# Mutating a minibinder against a ferric uptake regulation protein

The target is a ferric uptake regulation protein from Bacteroidales, part of a family of metal-sensing bacterial transcription regulators.

Target sequence: MTDNKVKLSAVDTLDRYLAAKHLRRTPERYAILDMVLRMNKHFYIETICRAMADSNFRVSRATVYNTIELFTEAGIVRRHRFGNEPAQFEKIVDTAAANHQHLVCTKCGKVKEIKDPALLKALSQRRYQAFTPEYFQFYVYGTCSQCSRRMRHRARQAEK

The site is mostly helical, with nonpolar side chains such as Leu8, Pro27 and Phe57 among charged ones such as Lys7, Asp12, Asp15, Arg25, Asp34 and Arg38. The 85-residue minibinder meets it mainly through helices 1 and 3.

Starting binder: MSKESLEERLEFLEEQLELFRIKAGVSEEDIDKLRKKFEKIIKEGKLQIPLISTIAYSLLFLYKDGMPFEEVLKKFEEIVKKALS

The two are predicted to dock like this:
Amino acid sequence: MTDNKVKLSAVDTLDRYLAAKHLRRTPERYAILDMVLRMNKHFYIETICRAMADSNFRVSRATVYNTIELFTEAGIVRRHRFGNEPAQFEKIVDTAAANHQHLVCTKCGKVKEIKDPALLKALSQRRYQAFTPEYFQFYVYGTCSQCSRRMRHRARQAEK
Amino acid sequence: MSKESLEERLEFLEEQLELFRIKAGVSEEDIDKLRKKFEKIIKEGKLQIPLISTIAYSLLFLYKDGMPFEEVLKKFEEIVKKALS
């Protein structure tokens, strides 16, 4: 069973993200969220598809894929990718995770969490008129060292 | 492939009803009305967890969008029928 606090937090996160993106709250997205929250470890898109089918819930693979991508953008799940393997996902269940800092590789999609205490402190100390901040999300997009090394290797082979 | 047990489905229902109560701000009495409707269909074996989830969120969103709770209750059968189709 999913902890009510974790479920409420995830639902609130999805609510806020959909509102910010001017997207509709569709019950299917929230049913997929509930299935994700029931996962105990890393999962693939196919893991969710099979679980939904086993519960006699018809949903296309495309809908599941797009919804998990939405959850990744919203910070509800974290994507992991190793080489050419299919992407794996992990739910983010820690309330402190809402203030995390992420490095996203634009070449392979790998996400790495970092902790920059100075940036965290600066953002946490920021004050806003008539507004009480609850959390923030921060993403840096670039190229991971594995992809940089792979591109240099390909460039050297092309010169030969 | 194992089916979700009756106990698992009823436990999930309570989880969904607590979420509904908190998000909607409705009374325990109103939640009891909704519980009775869900329990009847769940005990008939008709709803697995993703359908319970979809139906509960559909009802919650109708309420949050301004439908009076009494009307949401009247919509229950229609929403279940649509979800099962």

All structures and binding effects here are predictions and may be mistaken. Each design is compared with the parent sequence, meaning the best one so far. Mutations are always in the binder.

## L19Q

Problem: What happens when L19Q puts a polar side chain in helix 1?

Solution: The design underperforms in silico by a wide margin. Leu19 lies against the target's Leu8 and Val11, whereas glutamine touches Lys7 and Leu8. An amide probably suits this greasy patch poorly.

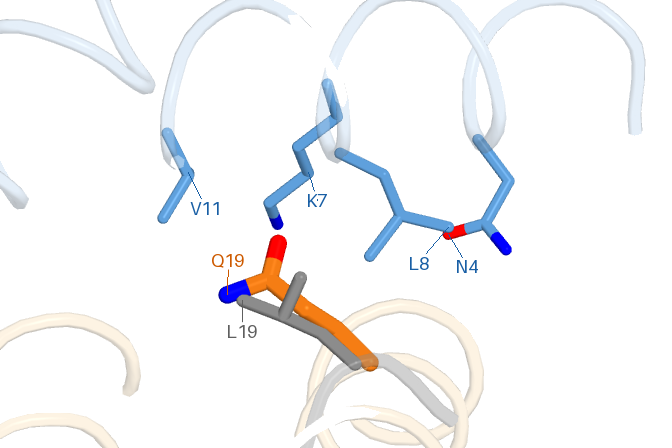
L19Q near target Lys7, Leu8 and Val11, with the old side chain gray, the new one orange and target residues blue. These views use one predicted model apiece and draw its polar contacts as dashes; the text goes by what most predictions agree on, which may be fewer bonds.

## F61V

Problem: How does F61V, a smaller side chain in helix 3, fare?

Solution: It underperforms badly in silico. Phe61 rests on the target's Arg25, Pro27 and Tyr30. Valine may be too short to span them, though its placement is too uncertain to tell.

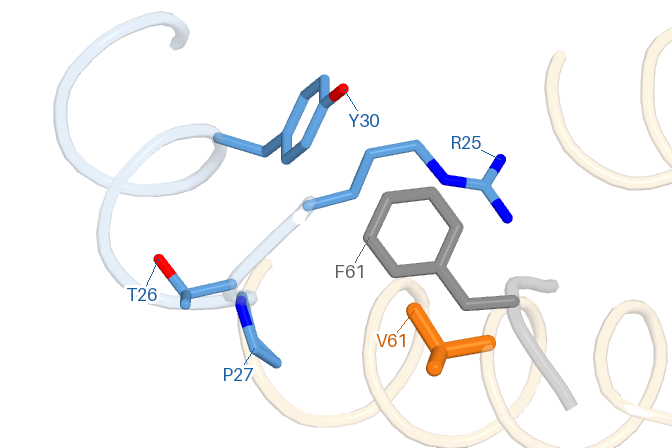
F61V with target Arg25, Thr26, Pro27 and Tyr30.

## Y57F

Problem: What follows when Y57F removes a hydroxyl from helix 3?

Solution: In silico, the design greatly underperforms. Tyr57 touches the target's Val11, Pro27, Tyr30 and Asp34, and hydrogen-bonds to Asp34. Phenylalanine keeps only Pro27 and Tyr30, suggesting that the hydroxyl anchors the ring.

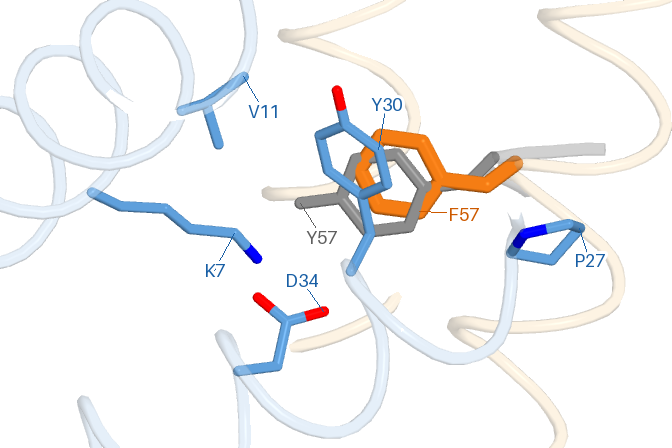
Y57F with target Val11, Pro27, Tyr30 and Asp34.

## S53Y

Problem: What does the bulkier S53Y do in helix 3?

Solution: It severely underperforms the parent sequence in silico. Ser53 sits against the target's Ala31 and hydrogen-bonds to Asp34. Tyrosine cannot be placed reliably, and may be too large for the space.

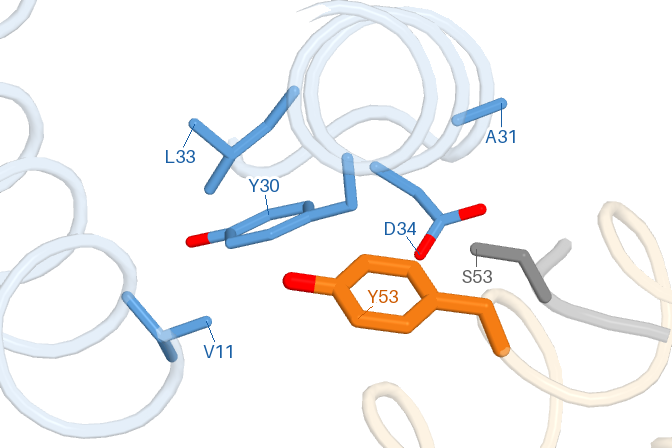
S53Y with target Tyr30, Ala31 and Asp34.

## K23Y/S58Y

Problem: How does K23Y/S58Y, adding a tyrosine to both helices 1 and 3, compare?

Solution: The pair underperforms heavily in silico. Lys23 touches the target's Leu8 and forms salt bridges with Asp12 and Asp15, while Tyr23 offers only a hydrogen bond to Asp12. Tyr58 grazes target Arg25 instead of Pro27, and the binder's Tyr57 and Phe61 leave that proline. Either mutation could be responsible.

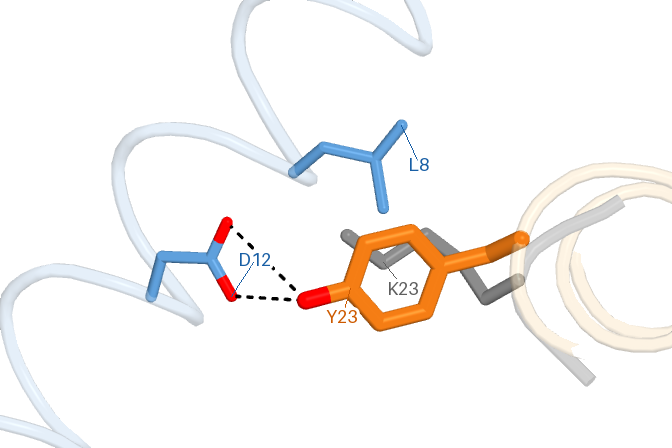
K23Y near target Leu8 and Asp12, with the old binder overlaid on the new pose.

## Q16E

Problem: What comes of Q16E, an amide-to-acid swap in helix 1?

Solution: The design underperforms sharply in silico. Gln16 hydrogen-bonds to the target's Lys7. Glutamate might pair with that lysine, but no reliable arrangement emerges. Repulsion from nearby target Asp34 is one possible reason.

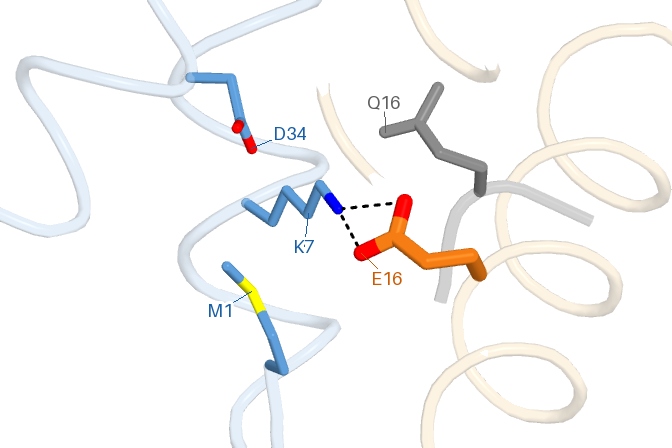
Q16E with target Met1, Lys7 and Asp34.

## Q16Y/K23T

Problem: How does helix 1 respond to Q16Y/K23T?

Solution: This combination underperforms in silico. Tyr16 hydrogen-bonds to the target's Asp34 instead of Lys7, while the binder's Tyr57 loses its hold on Asp34. Thr23 gives up both salt bridges and only brushes target Leu8. The two effects cannot be separated.

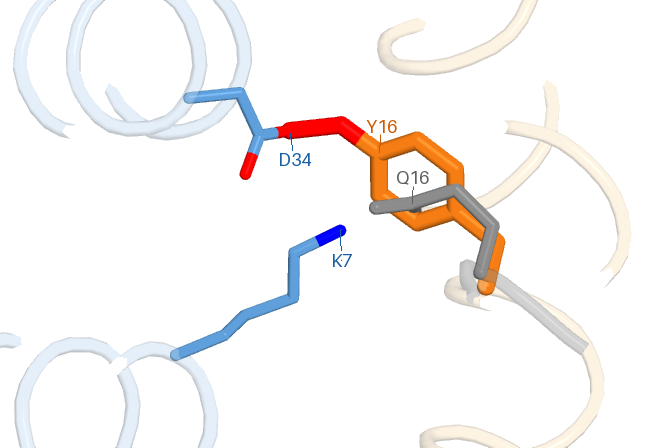
Q16Y with target Lys7 and Asp34.

## K23R

Problem: What happens when K23R exchanges one positive residue for another in helix 1?

Solution: Arginine underperforms lysine in silico. It keeps the salt bridge to the target's Asp15, loses the one to Asp12, and moves from Leu8 to Val11. The binder's Gln16 also switches from target Lys7 to Asp34. Shape appears to matter alongside charge.

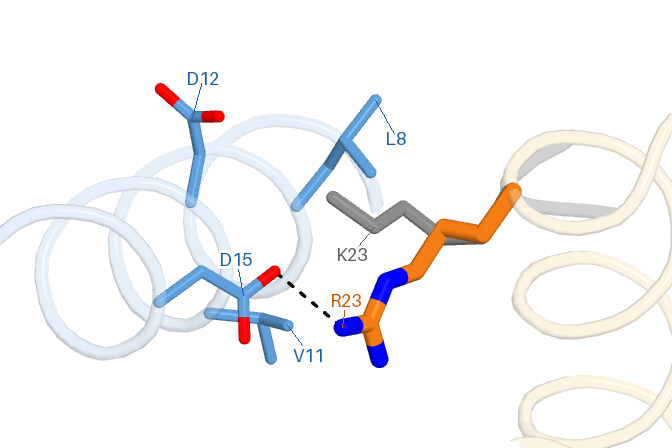
K23R with target Leu8, Val11, Asp12 and Asp15.

## M1Y/K23R

Problem: How does M1Y/K23R, which also changes the N-terminal loop, fare?

Solution: It too underperforms in silico. Tyr1 touches the target's Asp54 just as methionine does, and Arg23 again bridges to Asp15 but not Asp12. The arginine, unfavorable by itself, may account for the result.

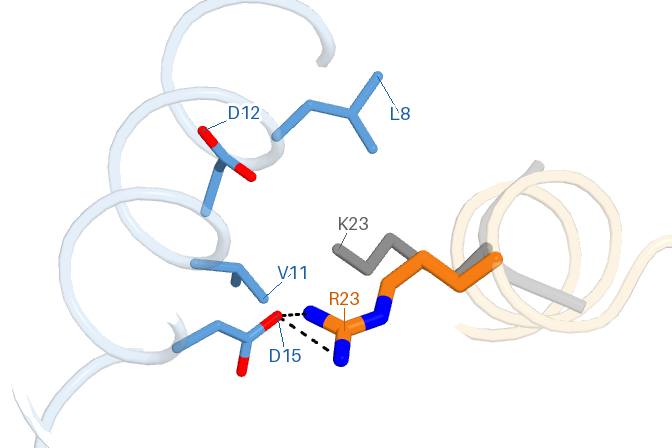
K23R with target Leu8, Val11, Asp12 and Asp15.

## S58T

Problem: What does an extra methyl group from S58T do in helix 3?

Solution: The design outperforms the parent sequence in silico and replaces it. Serine and threonine both only graze the target's Pro27, so the contacts do not explain the gain. Later designs carry Thr58.

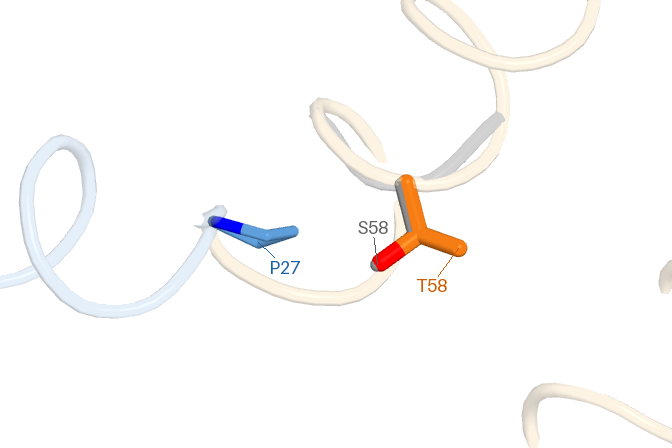
S58T with target Pro27.

## E15Q/S53T

Problem: What is the effect of E15Q/S53T, in helices 1 and 3?

Solution: Together they underperform greatly in silico. Gln15 keeps a hydrogen bond to the backbone of the target's Thr2 but, being neutral, loses the salt bridge with Lys7. Thr53 touches target Tyr30 and Ala31, but neither it nor the binder's Tyr57 now hydrogen-bonds to Asp34. Either mutation may contribute.

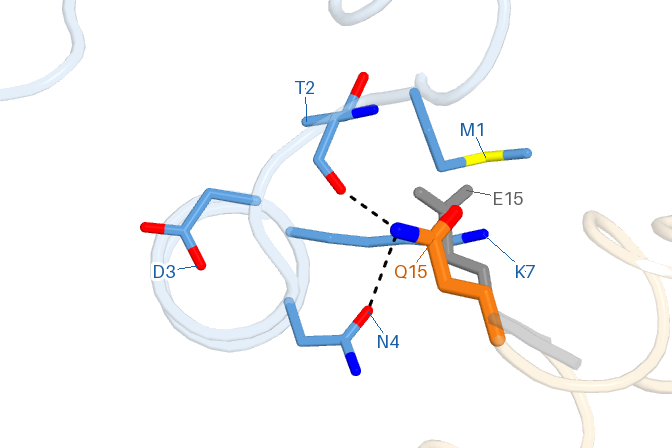
E15Q with target Met1, Thr2 and Lys7.

## F61Q

Problem: How does the polar F61Q compare in helix 3?

Solution: It underperforms by a large margin in silico. Phenylalanine covers the target's Arg25, Pro27 and Tyr30, while glutamine's position is uncertain. Taken with F61V, this suggests a preference for a broad nonpolar ring.

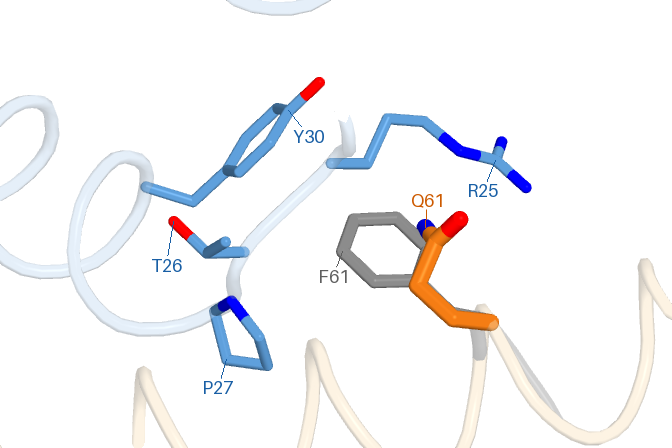
F61Q overlaid on the earlier design's pose, with target Arg25, Pro27 and Tyr30.

## E11Y

Problem: What happens when E11Y adds a ring to helix 1?

Solution: In silico, the design underperforms. Tyr11 settles against the target's Met1, which glutamate hardly reaches. However, binder Glu15 loses its salt bridge to target Lys7, Leu19 leaves Leu8, and Tyr57 loses its hydrogen bond to Asp34. These losses probably outweigh the new contact.

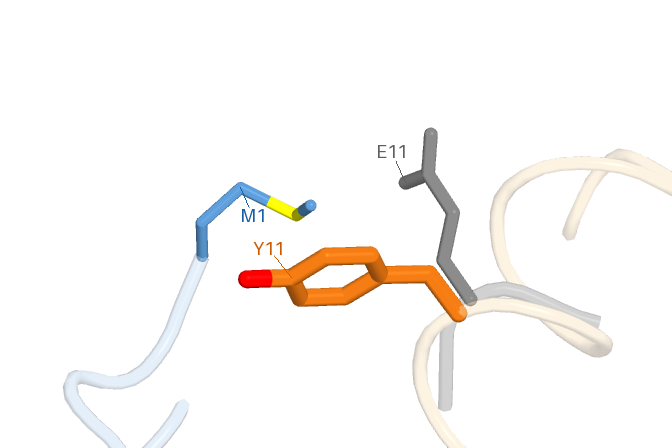
E11Y with target Met1.

## Q16N/T54M

Problem: How does Q16N/T54M, shortening a side chain in helix 1 and lengthening one in helix 3, fare?

Solution: The pair outperforms in silico and becomes the parent sequence. Asn16 preserves the hydrogen bond to the target's Lys7. Thr54 only skims target Pro27, Ala31 and Phe57, whereas Met54 nestles against Pro27, Glu28 and Phe57. Fuller packing is a plausible reason, but neither mutation is tested alone.

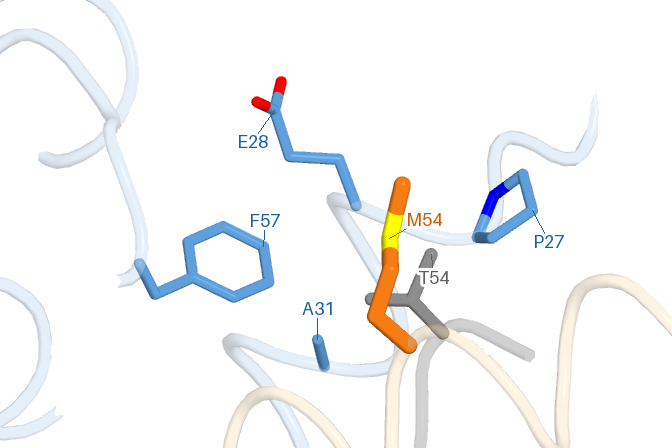
T54M with target Pro27, Glu28, Ala31 and Phe57.

## I49K

Problem: What does a positive charge from I49K do in helix 3?

Solution: The mutation underperforms in silico. Both side chains lie against the target's Arg38, but lysine brings a like charge close and is probably repelled. The neighboring binder Pro50 also loses contact with target Met35.

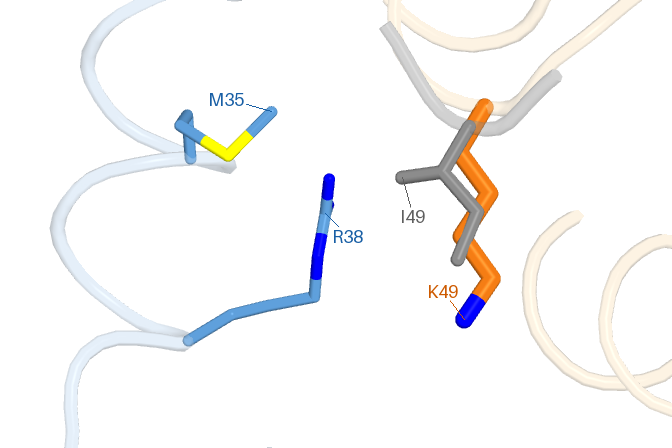
I49K with target Met35 and Arg38.

## What the target wants from a binder

The best design overall is Q16N/T54M/S58T, which outperforms the starting binder in silico and has a confidently predicted interface.

Final binder: MSKESLEERLEFLEENLELFRIKAGVSEEDIDKLRKKFEKIIKEGKLQIPLISMIAYTLLFLYKDGMPFEEVLKKFEEIVKKALS

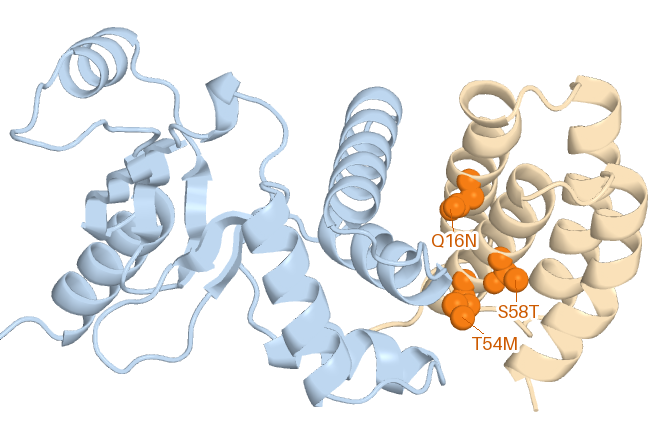
The final complex, with the target pale blue, the binder pale orange and the side chains that differ from the start as orange spheres.

On binder helix 1, the predictions favor nonpolar Leu19 against the target's Leu8, and Lys23 reaching both Asp12 and Asp15. Acidic Glu15 and a neutral amide at position 16 engage target Lys7.

On helix 3, they favor small Ser53 and the hydroxyl of Tyr57, both hydrogen-bonding to the target's Asp34. Aromatic Phe61 covers target Arg25, Pro27 and Tyr30. Thr58 and Met54, the latter tested only with Asn16, add packing around Pro27, and uncharged Ile49 suits target Arg38.

The predictions argue against an acid at binder position 16, a positive charge at 49, bulk at 53, and a small or polar residue at 61. They also disfavor trading established salt bridges and hydrogen bonds for a new contact at the edge of the site.